Mutations in a minibinder against SsrA-binding protein

Target, SsrA-binding protein from Chlamydia muridarum: MSVKEIVSNRKAFHNYEVLETFDAGIVLTGTEIKSLRDHGGNLGDAYVTISKGEAWLLQSSIAPYRFGNINNHEERRKRKLLLHKYELQKLDSRVSQKGLTIIPLSFFFSKGFVKVRIGCCRGKKSHDKRQALIEREKNRELAAAMKRSYR

Starting binder: MSREEKRAKGRQIIEELLDIVDAEYEEDGYEDTDEWHLLKILKYKIDNGDEIDDDLRDQLEEIRRERQDEGEEGSEDNRLGIRLIEELLEELF

Structure prediction before any mutation:
């Protein structure tokens, strides 16, 4: 398999309706990559901001690597996210609309690169959770059909 | 050339490669690539004076092999991409 999940932000899925997702690259140090392999990470307090055409992951936690020396990383440092210009523009447009925020949903490996799945999200109430789940299932089916025809 | 001059030239090569990769991104239906991510990581590390380790060299060599496997009969951009990656390897590593 070319994709392997490292950690999921399950709190986000309970508290938010995910409207759209993007897979972002992330700039990490060697000790951060090793720590993600050994310990995983924590996204429960994390969020994403866009500033001056750049995306940043804030408050993600990657524990110091156990065998790292004085060159270990800071656990909750802000981390640069890598998104295409088209994706940044789309996200920036979406979050300028009221009530939307960008939440990291998971860390995962893709062919040796660590990536972050991020979502444009809206807070949800308990009644809306069931309807959003039903709609997401239908939208996944529609998106898969359109992807086949678009090629 | 000094190390700083090599990194400056490397950064310039990265920009040329990104021009190719961005065009391919639009032509191929906005499909994300490992090459784009690697180039953006390298650019960021050069711009911030960060260390560039041998794992990044290995990833760049893999990207070169992937372009070579697509065949050199194809686009002029693919052949240019291969040459630019080779130059980048020499300048940064």
């Amino acid at each position: 398999m070319s994709v392997k999940e490292i950690v999921s932000n399950r709190k986000a899925f309970h508290n938010y309706e995910v409207l759209e997702t993007f897979d972002a690259g992330i700039v990490l140090t060697g000790t951060e990559i090793k720590s993600l392999r050994d310990h995983g990470g924590n996204l429960g307090d994390a969020y994403v901001t866009i500033s001056k055409g750049e995306a940043w992951l804030l408050q993600s936690s990657i524990a110091p690597y156990r065998f790292g020396n004085i060159n270990n990383h800071e656990e909750r440092r802000k981390r640069k996210l890598l998104l295409h210009k088209y994706e940044l523009q789309k996200l920036d447009s979406r979050v300028s609309q009221k009530g939307l925020t960008i939440i990291p949903l998971s860390f995962f490996f893709s062919k040796g690169f660590v990536k972050v799945r991020i979502g444009c999200c809206r807070g949800k109430k308990s009644h809306d959770k069931r309807q959003a789940l039903i709609e997401r299932e239908k939208n996944r089916e529609l998106a898969a059909a359109m992807k086949r025809s678009y090629r | 050339m000094s190390r700083e001059e090599k990194r400056a030239k490397g950064r310039q090569i990265i920009e040329e490669l990104l021009d190719i990769v961005d065009a391919e991104y639009e032509e191929d239906g906005y499909e994300d690539t490992d090459e784009w991510h690697l180039l953006k990581i390298l650019k960021y590390k050069i711009d911030n004076g960060d260390e560039i380790d041998d794992d990044l060299r290995d990833q760049l060599e893999e990207i070169r092999r992937e372009r070579q496997d697509e065949g050199e009969e194809g686009s002029e951009d693919n052949r240019l991409g291969i040459r630019l990656i080779e130059e980048l390897l020499e300048e940064l590593f």

All structures and changes in binding described here were predicted by computation, and none was measured.

(1) D32L with D77Q was predicted to weaken binding. Binder loop residue D32 had hydrogen-bonded to target H84 and formed a salt bridge with target K115, neither of which a leucine side chain can do. D77, in helix 4, had no steady contact. The variant could not be placed reliably, and the starting design remained the parent sequence.

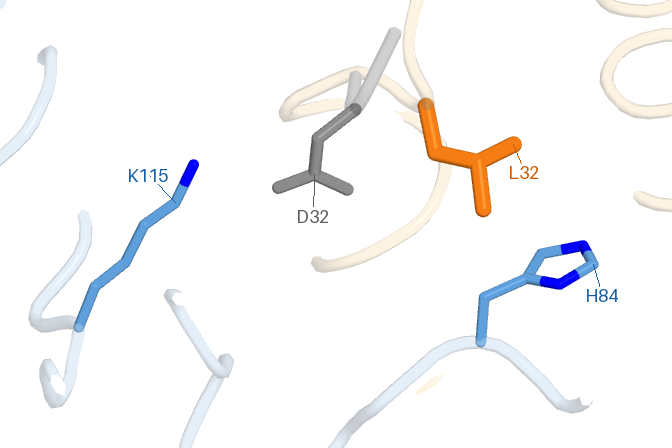
D32L beside target H84 and K115, with the old side chain in gray, the new one in orange and target residues in blue. Throughout, dashed lines are the polar contacts of just the one model drawn; the discussion ignores those that don't recur across predictions.

(2) With H37D and L56F, predicted binding was greatly reduced. H37, in binder helix 2, had rested against target F113 and K115, while L56, in helix 3, lacked a steady contact. No dependable pose emerged to show which mutation mattered, and the parent sequence was kept.

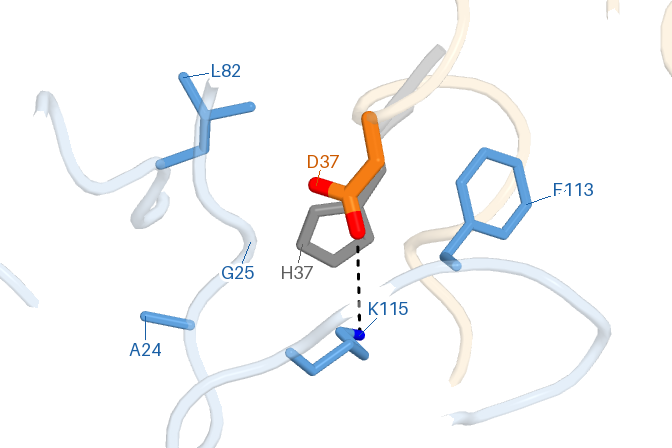
H37D with target G25, L82, F113 and K115.

(3) The combination of I20A, A23R and H37D was predicted to be highly damaging and was dropped. Neither helix 1 position had steadily touched the target, and the pose was again uncertain. The shared H37D suggested that aspartate suited this parent sequence poorly, although it was not tested alone.

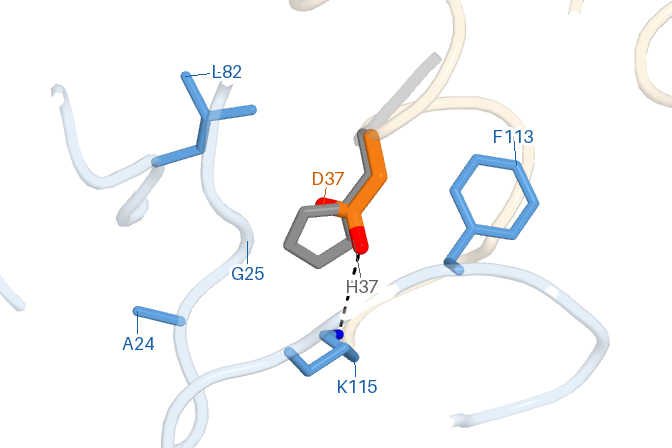
H37D near target L82, F113 and K115.

(4) W36L with Q59W was inferior by the score and was discarded. The large ring of W36, in helix 2, had covered target L82, L83 and H84, whereas leucine kept no steady contact. The binder adopted a different pose, with position 59 in helix 3 leaving target F113 for target R130, L133 and I134.

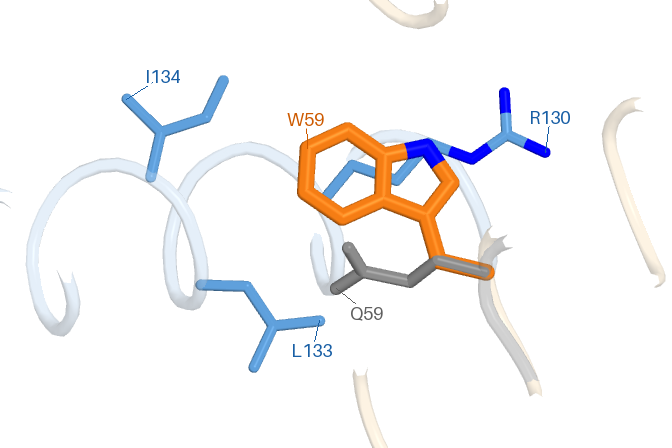
Q59W with target R130, L133 and I134, the old binder laid onto the new pose.

(5) Together, D34N, D55V and L56F were predicted to strengthen binding greatly, giving a new parent sequence. N34, in helix 2, still lay against target F113 and added hydrogen bonds to target K115 and the target S110 backbone, the latter plausibly because an amide can donate where a carboxylate cannot. In helix 3, two previously unengaged positions supplied hydrophobic packing, V55 on target I33 and F56 on target T29 and I33. Elsewhere, binder H37 gained a hydrogen bond to the target L82 backbone, and binder I41 exchanged target F113 for I26 and V27. Binder Y25 left target H84, and binder D32 lost its salt bridge.

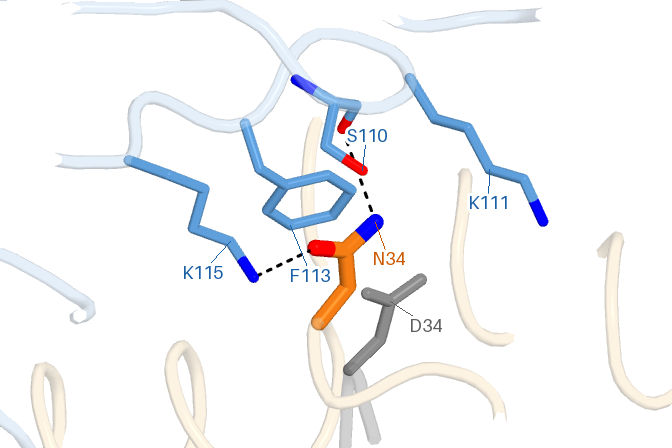
D34N with target S110, K111, F113 and K115.

(6) Y30Q, W36L, L38I and E66K were jointly predicted to weaken binding sharply and were not retained. The aromatic residues Y30 and W36 had both packed around target H84, and their removal may explain why the pose changed. L36 had no steady partner, Q30 met target K98, and I38 lay on target Y47 instead of F113. Position 66, in helix 3, remained peripheral.

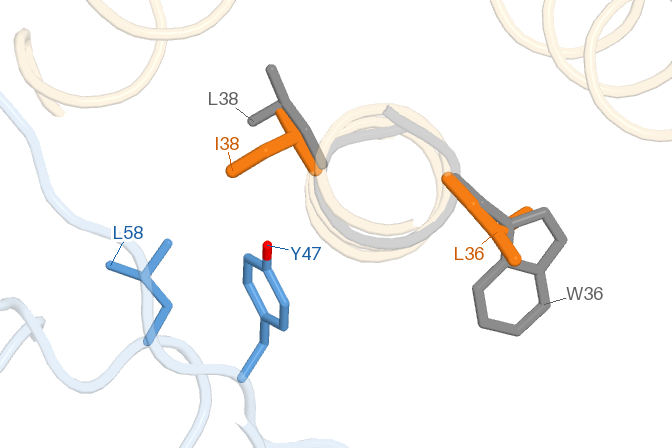
W36L and L38I with target Y47 and L58, the old binder laid onto the new pose.

(7) Predicted binding was reduced by N34S with K45A, so the parent sequence stood. Serine still touched target F113 but, perhaps being too short, lost both hydrogen bonds made by N34. In helix 2, alanine gave up the hydrogen bond from K45 to the target L28 backbone and offered nothing in its place.

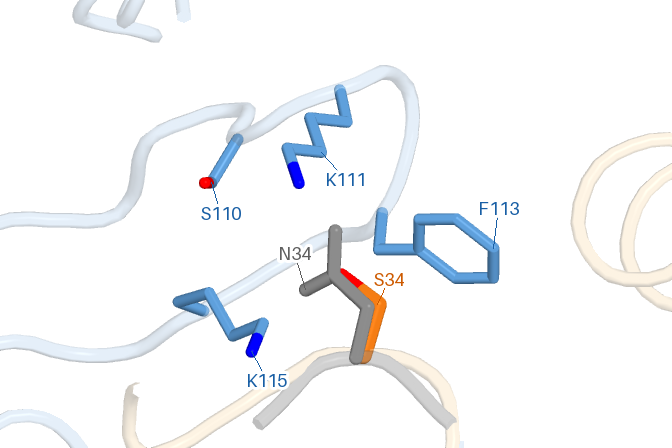
N34S with target S110, F113 and K115.

(8) K40F with Y44E, both in helix 2, was far inferior by the score and was set aside. F40 touched target L82, as lysine had. E44 replaced the packing of tyrosine on target V27 and K80 with a salt bridge to K80, and binder I41 lost target I26. An ion pair may have been poor compensation for the aromatic ring.

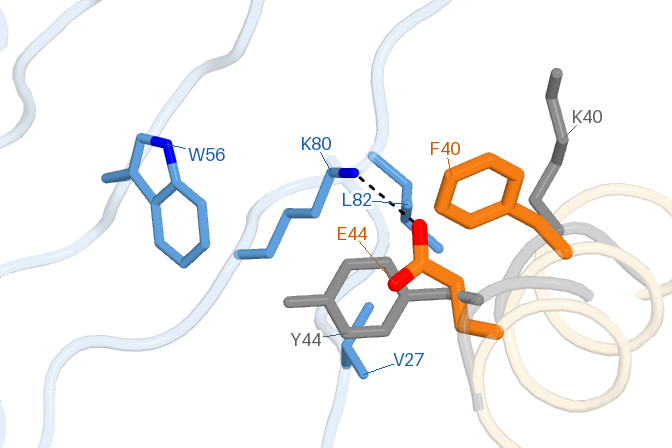
Y44E and K40F with target V27, W56, K80 and L82.

(9) The set I20A, D22N, I41T and K45F was predicted to be advantageous and became the parent sequence. F45 traded the hydrogen bond to the target L28 backbone for packing on target V27, a hydrophobic partner suited to its ring. T41 only grazed target I26, V27 and L82, on which isoleucine had packed, and the helix 1 positions remained without steady contacts. F45 was a plausible but unisolated source of the gain.

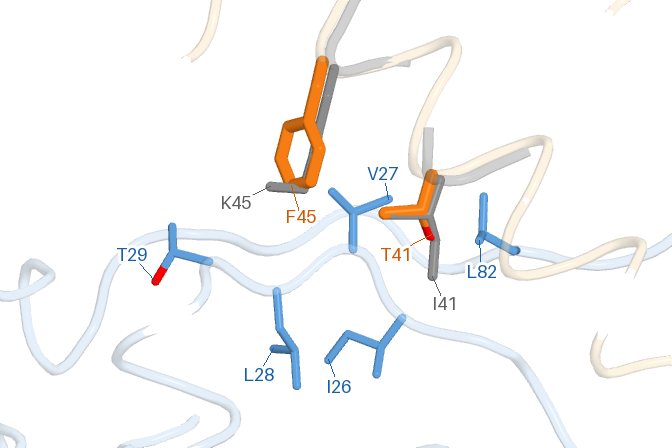
I41T and K45F with target I26, V27, L28 and L82.

(10) With H37D and K40E, predicted binding was improved, and both were carried forward. Histidine had packed on target G25, L82 and K115 and hydrogen-bonded to the G25 backbone and K115. Aspartate kept the L82 contact and formed a salt bridge with K115, while E40 stayed on L82. Binder Y30 gained packing on target Y86, and binder T33 on target H84. The contrast with variants 2 and 3 suggested that the effect of H37D depended on the surrounding sequence.

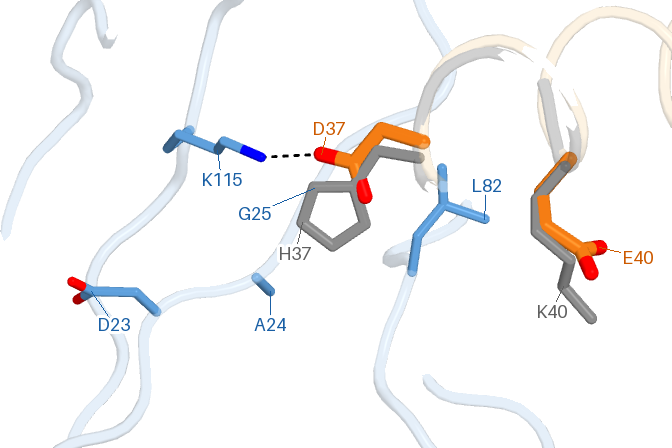
H37D and K40E with target G25, L82 and K115.

(11) N34W, W36I and I63W were predicted to be severely damaging in combination and were rejected. They removed the hydrogen-bonding amide of N34 and the ring covering target L82, L83 and H84, and enlarged a helix 3 residue that had packed on target F113. Without a reliable pose, these effects could not be separated.

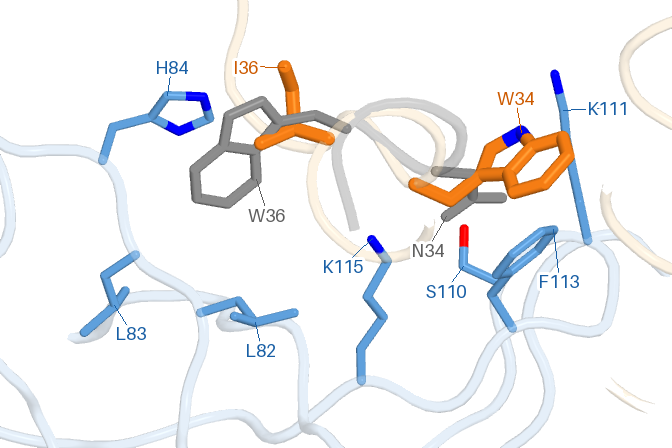
N34W and W36I with target L82, H84, S110 and F113, the variant laid onto the earlier design's pose.

(12) D37N with Y44D was predicted to weaken binding greatly, leaving the parent sequence in place. Neutral asparagine could not preserve the salt bridge to target K115, and aspartate lacked the ring that had spanned target V27, W56 and K80. Either loss could have mattered, but the binder's placement was uncertain.

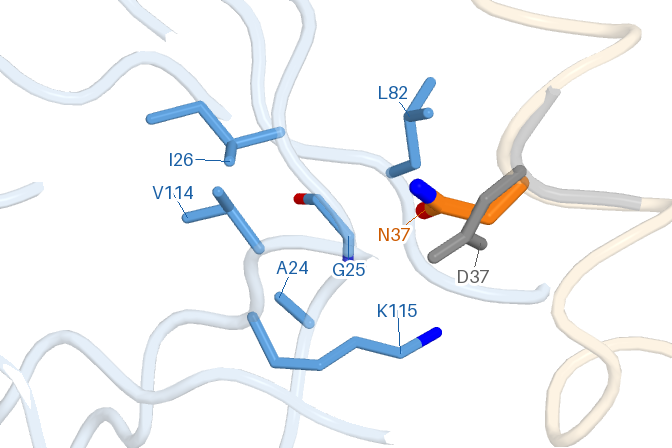
D37N with target G25, L82 and K115, the variant laid onto the earlier design's pose.

(13) Predicted binding was much reduced by D32L, D37E, F45Y and F56Y, and none was kept. L32 exchanged a salt bridge with target K111 for packing on target A24 and H84. The longer E37 still paired with target K115 but moved from target L82 to G25. Both tyrosines hydrogen-bonded to the target backbone, at L28 and, for Y45, also T29, although Y56 no longer packed on T29. These bonds apparently did not offset the losses, which included the contacts of binder T33 with target H84 and K115 and the salt bridge from binder D53 to target K34.

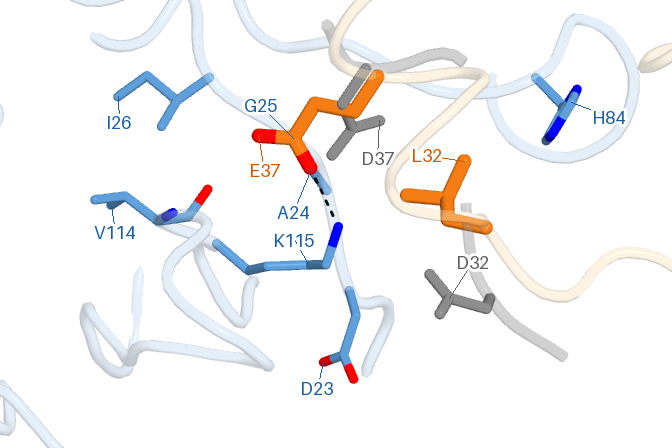
D37E and D32L with target A24, G25, H84 and K115.

(14) The variant carrying W36L, T41I, D53T and V55Y was far inferior by the score and was not pursued. It again lacked the tryptophan, and threonine removed the loop charge that had paired with target K34. Tyrosine added bulk where V55 had met target I33, while position 41 regained its original isoleucine. No trustworthy pose was available to distinguish these effects.

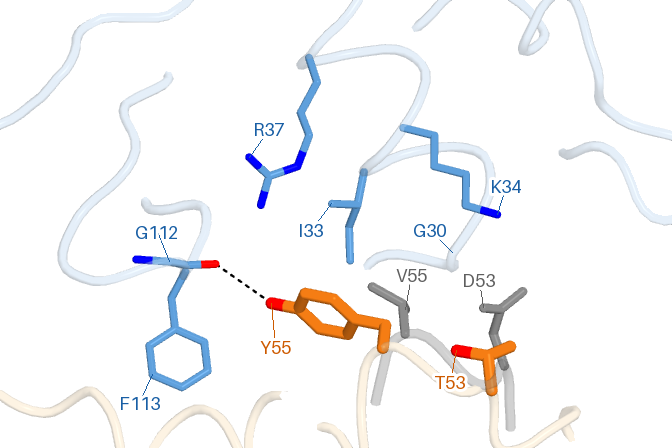
V55Y and D53T with target G30, I33 and K34.

(15) Y30N, W36R, V55W and Q59L were together predicted to weaken binding substantially, and the parent sequence was retained. N30 lost the packing on target H84 and Y86. R36 touched target L82 and hydrogen-bonded to its backbone and to H84, but covered less of the patch than tryptophan had. W55 and L59 kept their target partners, I33 and F113. Binder F45 gained target T29, but binder T33 lost target H84, and binder D53 lost target G30 and K34. Lost aromatic packing probably contributed.

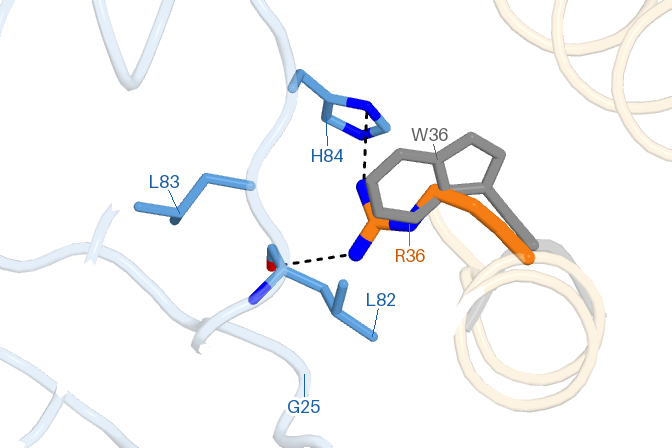
W36R with target L82, L83 and H84.

Variant 10 was the best design overall, with a confidently modelled interface and predicted binding greatly improved over the start.

Final binder: MSREEKRAKGRQIIEELLDAVNAEYEEDGYEDTNEWDLLETLKYFIDNGDEIDDVFRDQLEEIRRERQDEGEEGSEDNRLGIRLIEELLEELF

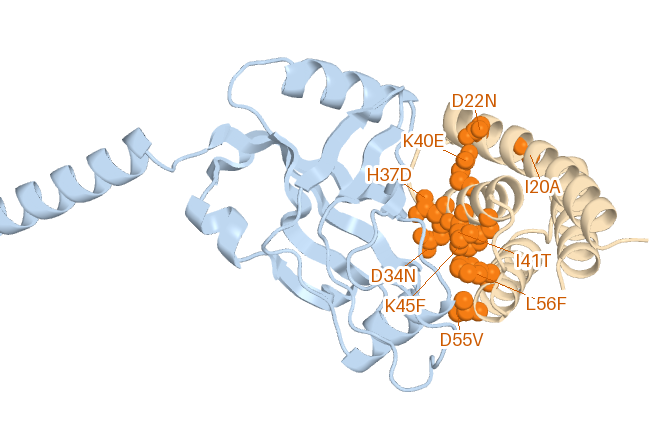
The final complex, with the target in pale blue, the binder in pale orange and side chains that differ from the start as orange spheres.

The predictions favored aromatic side chains over the target's exposed hydrophobic and aromatic residues: binder W36 on target L82, L83 and H84, Y30 on H84 and Y86, Y44 on V27, W56 and K80, and F45 on V27. Binder V55 and F56 provided nonpolar cover for target I33, while binder L38, Q59 and I63 surrounded target F113. The favored polar groups were an amide at binder position 34, reaching the target S110 backbone and K115, and aspartates at binder positions 32, 37 and 53, paired with target K111, K115 and K34 respectively. D37 was favored only in the later background, alongside E40.

The predictions argued against replacing Y30, W36, Y44 or N34, enlarging V55, or giving up packing and existing salt bridges for extra hydrogen bonds. Because every variant combined mutations, these preferences remained inferences about individual positions.